The target was a DUF2288 domain-containing protein from Pseudomonadota.

Target sequence: MEQPPNISAPGNTATDSYQALKTKLNKETAKINWQELQRHYASGAVIAVANGNDLIEVACQFSLDNKEAVEQWLTSGAMVKVDDQQAAQWFEQQATLWAVVVAPWVLVQEIVQPL

Starting minibinder sequence: SNLEEEERAARVRFYRNIMKATLAMDGVSKREARAFAAELGAEEVLRYLKDDALLRREFRKFRRANN

All structures and binding changes described here were predicted by computation, not observed in experiments.

## Mutant 1: positions 10 and 52

The binder received two substitutions, A to V at position 10 and D to Q at position 52. A10, in helix 1, lay against target A30, while D52, in helix 4, formed a salt bridge with target R39. The result was a large predicted loss. Both new residues kept their neighbours, but that bridge disappeared, as did one between binder E7 and target K31. The branched valine may have displaced helix 1, although neither substitution was tested alone.

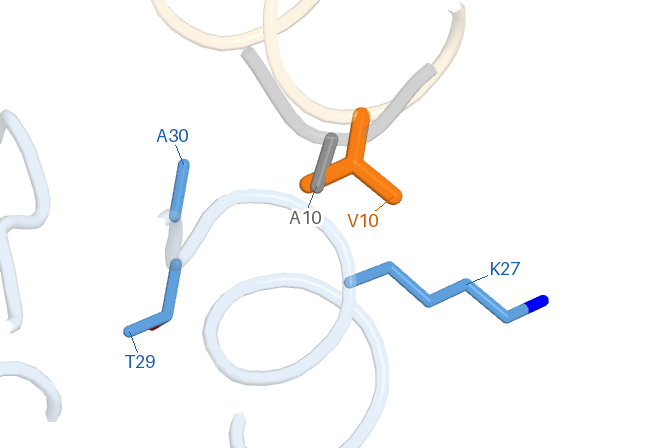
A to V at position 10 beside target K27, T29 and A30, with the old side chain gray, the new one orange and target residues blue. Dashes in these pictures mark polar contacts in a single prediction; the text counts only contacts that most of the models share.

## Mutant 2: position 17

N to E at position 17 replaced a helix 1 amide that hydrogen-bonded to target E28 and touched target V101. Predicted binding was essentially unchanged. The glutamate rested against both residues despite the like charge of E28, suggesting that the hydrogen bond contributed little.

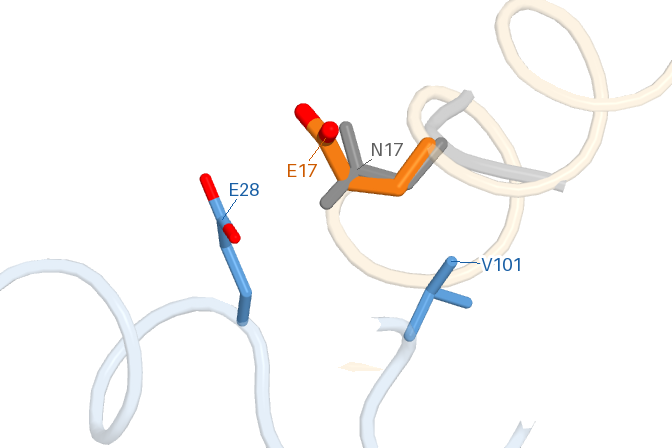
N to E at position 17, with target E28 and V101.

## Mutant 3: positions 11 and 13

R to M at position 11 accompanied R to K at position 13, both in helix 1. R11 touched target I32 and paired with target E36, and R13 hydrogen-bonded to the backbone of target K27. This mutant was a poorer predicted binder. M11 only grazed the target, and K13 lay against target E28. New contacts further along the helix apparently could not offset the polar links lost here and elsewhere.

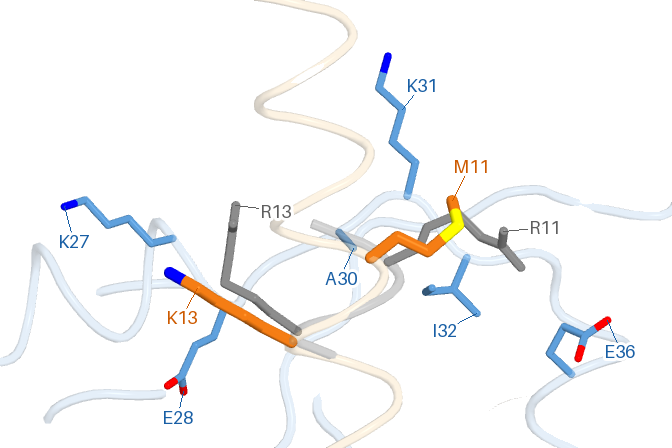
R to M at position 11 and R to K at position 13, near target K27, E28, I32 and E36.

## Mutant 4: position 14

F to Y at position 14 added a hydroxyl to a helix 1 ring nestled among target I32, L37, A99, V100, V101 and V106. The substitution was expected to reduce affinity. Tyrosine retained most of these contacts but lost L37, probably because this hydrophobic pocket accommodated a polar group poorly.

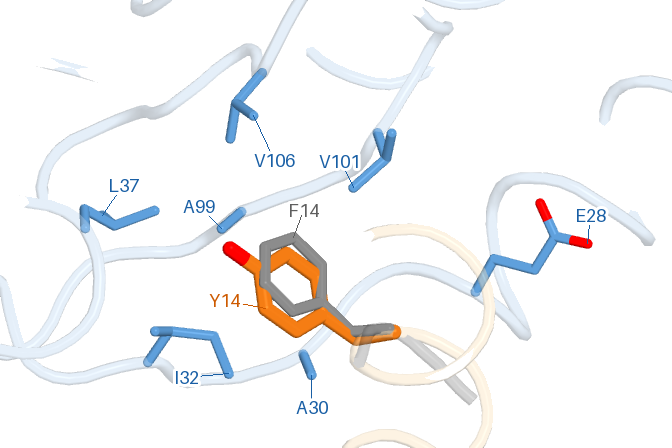
F to Y at position 14, among target I32, L37, A99, V101 and V106.

## Mutant 5: positions 11 and 17

R to H at position 11 was combined with N to Y at position 17. The arginine had contacted target I32 and E36, the asparagine target E28 and V101. The pair came out far behind in the prediction. No reliable bound arrangement emerged, so contacts could not explain the loss.

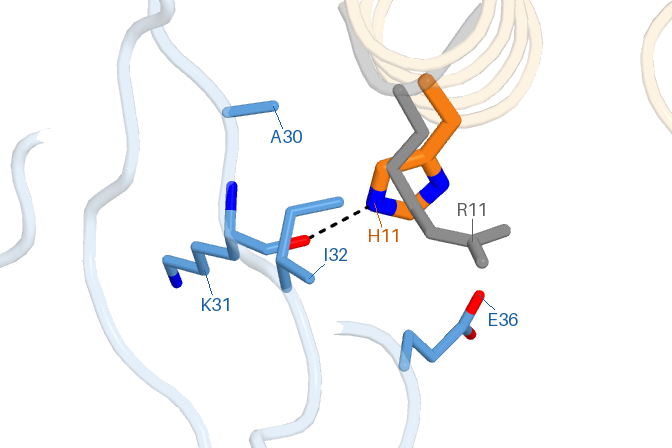
R to H at position 11, with target A30, K31, I32 and E36.

## Mutant 6: positions 13 and 49

This mutant carried R to Y at position 13 and L to E at position 49. R13 bonded to the backbone of target K27, while L49, in helix 3, bonded through its own backbone to target R39. Together the substitutions were predicted to be harmless. Y13 settled against target E28. E49 approached the like charge of target E36 but kept the bond to R39, presumably because that bond did not involve the side chain.

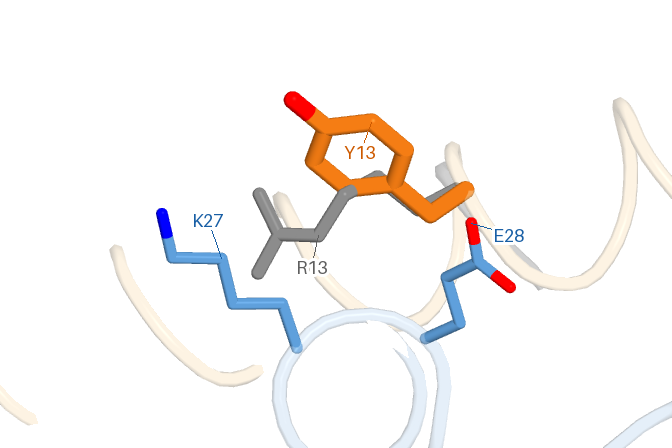
R to Y at position 13, beside target K27 and E28.

## Mutant 7: position 18

I to L at position 18 reshaped a helix 1 side chain that touched target H40 and V101. The mutant was a better predicted binder and became the parent sequence. Leucine also reached target L37, while binder T22 gained a hydrogen bond to H40 and binder R13 a contact with target E28. Branching further from the backbone probably fitted this hydrophobic surface more closely.

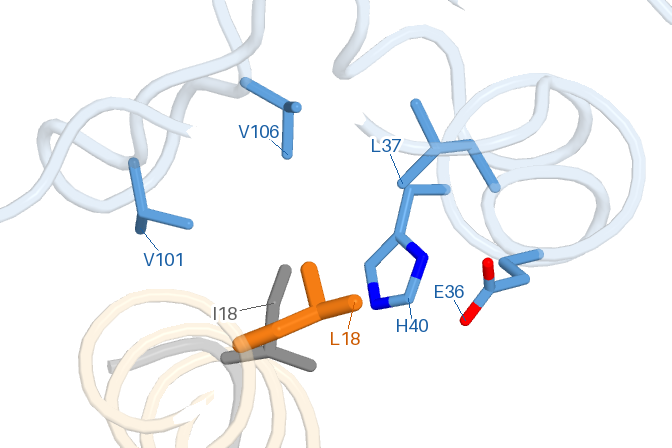
I to L at position 18, with target L37, H40 and V101.

## Mutant 8: positions 22 and 56

T to V at position 22 was paired with R to Q at position 56. T22, in helix 1, touched target R39 and hydrogen-bonded to target H40; R56, in helix 4, sat near the like charge of R39. A large predicted loss followed, and the binder could not be placed with confidence. Removal of the threonine hydroxyl was a plausible cause, but could not be separated from the change at position 56.

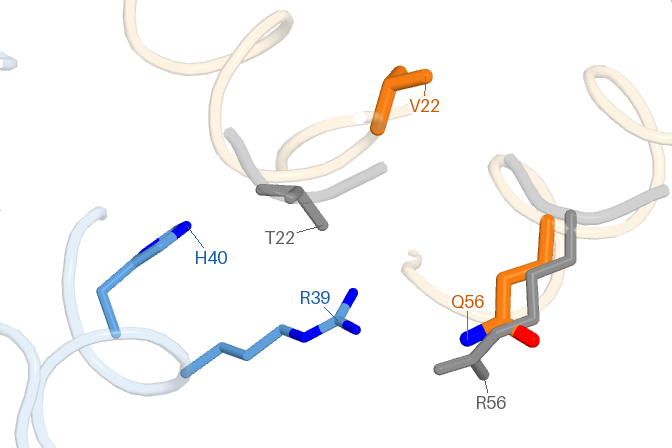
T to V at position 22 and R to Q at position 56, overlaid on the parent's pose near target R39 and H40.

## Mutant 9: position 17

N to S at position 17 shortened the residue adjoining target E28 and V101. The mutant came out about level with the parent sequence in the prediction. Serine kept the V101 contact without bonding to E28, again implying that this bond was dispensable.

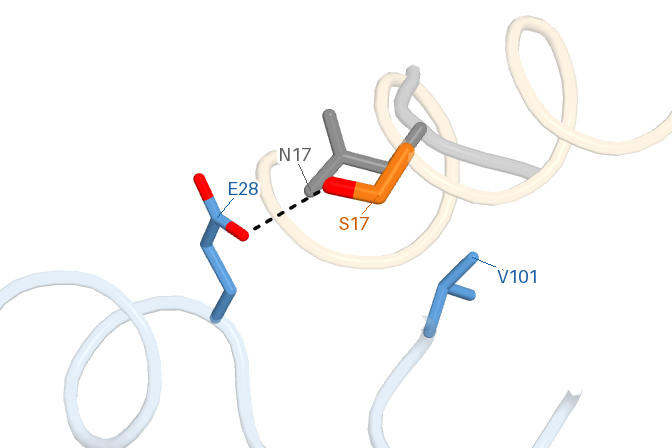
N to S at position 17, with target E28 and V101.

## Mutant 10: positions 11 and 18

The substitutions were R to L at position 11 and L to R at position 18. In this parent sequence R11 touched target A30, and L18 met target L37, H40 and V101. The combination was predicted to be very harmful and gave no dependable complex. Burying a charge at position 18 was a likely cost, although position 11 may have contributed.

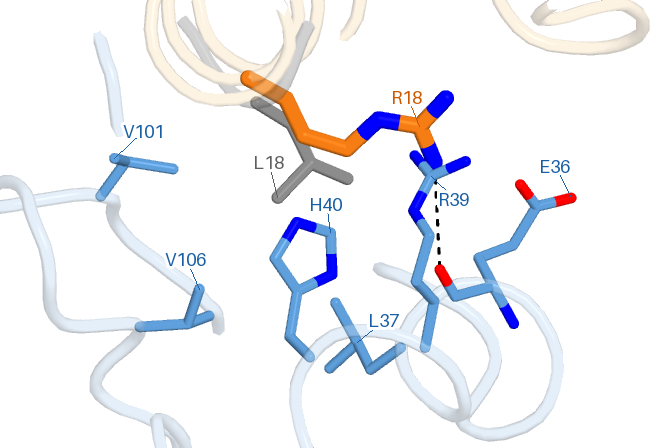
L to R at position 18, among target L37, R39, H40 and V101.

## Mutant 11: positions 14 and 52

F to A at position 14 came with D to E at position 52. F14 occupied the target's hydrophobic pocket, and D52 paired with target R39. The mutant was a far poorer predicted binder, with no well-defined placement. Since glutamate preserved the charge, the emptied pocket seemed the likelier cause.

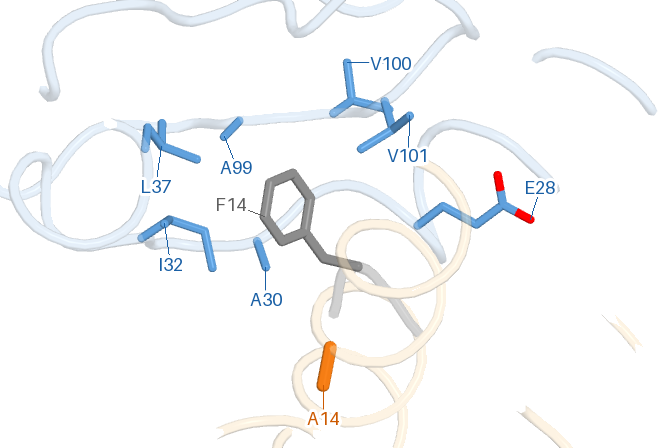
F to A at position 14, overlaid on the parent's pose among target I32, L37, A99 and V101.

## Mutant 12: positions 20 and 21

K to V at position 20 and A to V at position 21 altered adjacent residues of helix 1. K20 had no persistent target contact, and A21 only brushed target V101. The pair brought a predicted gain and was carried forward in the parent sequence. V20 and binder K30 now touched target A103, while V21 fitted against target H40, A103, P104 and V106. Extending nonpolar contact onto this target loop probably helped, though neither valine was examined separately.

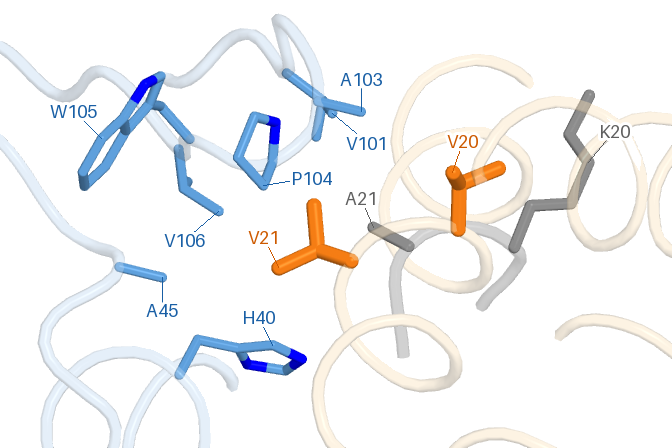
K to V at position 20 and A to V at position 21, near target H40, A103, P104 and V106.

## Mutant 13: position 14

F to R at position 14 replaced the ring lying between target I32, L37 and the strand bearing V101. It was expected to reduce affinity sharply, and no credible bound geometry was found. The nonpolar pocket presumably could not compensate for stripping water from a charged side chain.

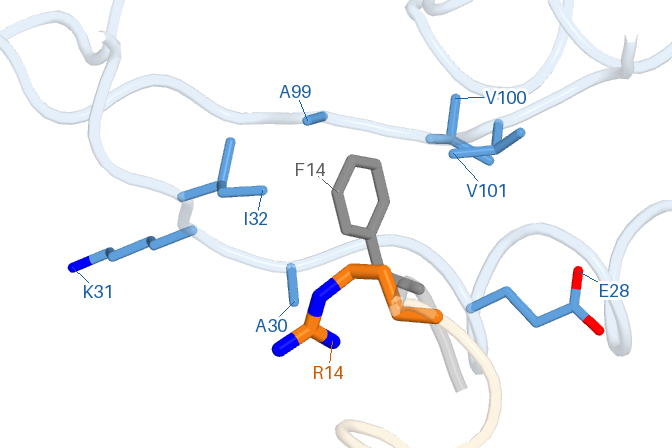
F to R at position 14, with target I32, A99, V100 and V101.

## Mutant 14: positions 15 and 52

Y to E at position 15 was joined by D to E at position 52. Y15, in helix 1, lay on target I32 and hydrogen-bonded to target E36, while D52 paired with target R39. There was no clear predicted gain or loss. E15 gave up the tyrosine's contacts and faced a like charge, but E52 kept the salt bridge. Binder R11 gained links to target E36 and the backbone of target K31, which may have compensated.

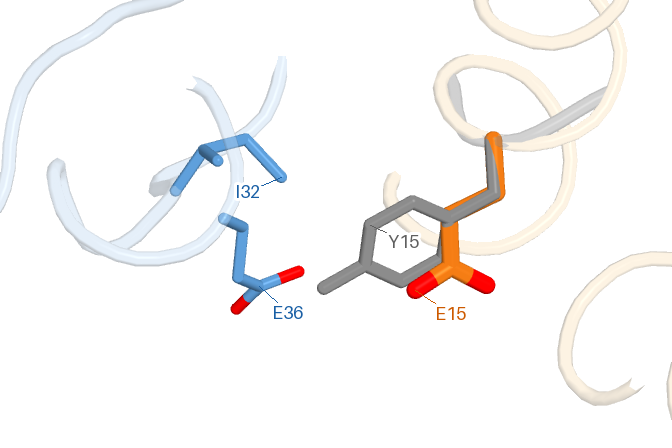
Y to E at position 15, beside target I32 and E36.

## Mutant 15: positions 24 and 49

This mutant combined A to M at position 24 with L to V at position 49. A24, in helix 1, made no lasting target contact, and the backbone of L49 bonded to target R39. It came out ahead in the prediction and became the parent sequence. M24 reached target P104, and K30, in binder helix 2, hydrogen-bonded to the backbone of target A103. V49 lost steady contact, making the long methionine the more likely, though unproven, source of the gain.

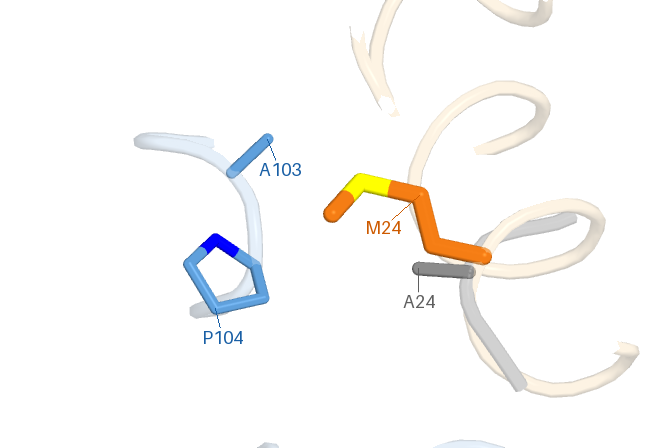
A to M at position 24, with target A103 and P104.

## Mutant 16: positions 25 and 53

M to E at position 25 accompanied A to D at position 53. M25, in helix 1, lay across target R39, H40 and S43, whereas A53, in helix 4, had no stable target partner. Predicted affinity hardly moved. E25 contacted only S43, with a new hydrogen bond that perhaps balanced the lost packing, and D53 stayed unengaged.

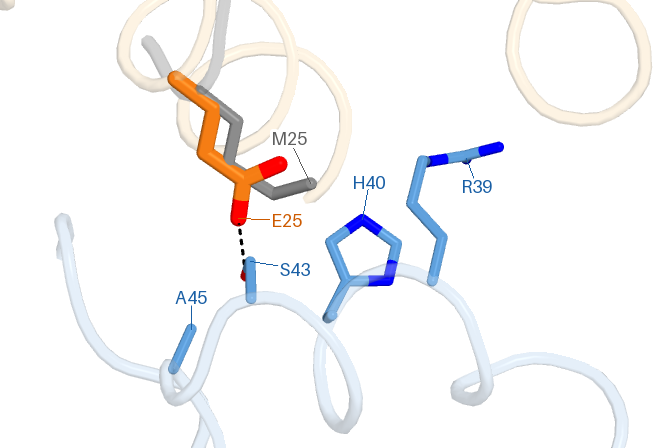
M to E at position 25, near target R39, H40 and S43.

## Mutant 17: position 52

D to S at position 52 replaced the carboxylate paired with target R39. The substitution was predicted to be neutral. Serine scarcely reached R39, suggesting that the salt bridge added little in this parent sequence.

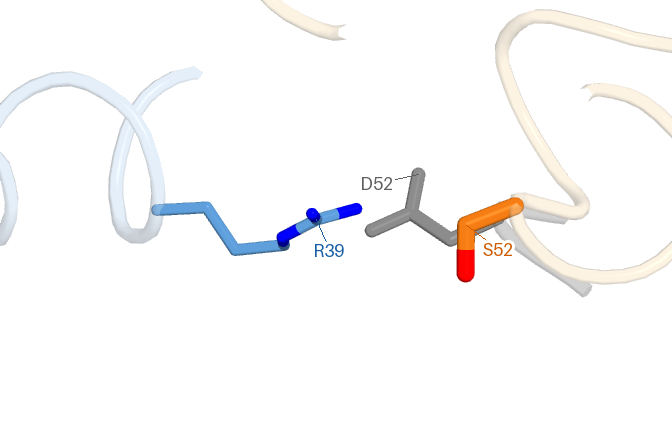
D to S at position 52, beside target R39.

## What the predictions favored

The best design was mutant 15, a far better predicted binder than the starting sequence. It carried the new residues L18, V20, V21, M24 and V49, and its interface was modelled with confidence.

Final sequence: SNLEEEERAARVRFYRNLMVVTLMMDGVSKREARAFAAELGAEEVLRYVKDDALLRREFRKFRRANN

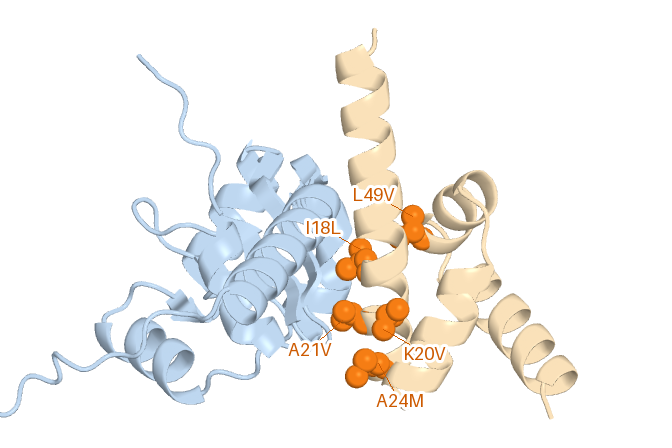
The final complex, with the target pale blue, the binder pale orange and side chains differing from the start as orange spheres.

The predictions favored a hydrophobic face along binder helix 1. At its centre, phenylalanine at position 14 filled the pocket around target I32, L37 and V101, with leucine preferred to isoleucine at position 18. Valines at positions 20 and 21 and methionine at position 24, each introduced as part of a pair, extended that face to target A103 and P104.

Binder positions 15, 17, 25, 49 and 52 each tolerated the loss of a contact, so their chemistry appeared less critical. The predictions argued most clearly against a hydroxyl or a charge at position 14. Paired substitutions also cautioned, less conclusively, against shrinking F14, charging position 18, enlarging A10, replacing R11 or removing the hydroxyl of T22.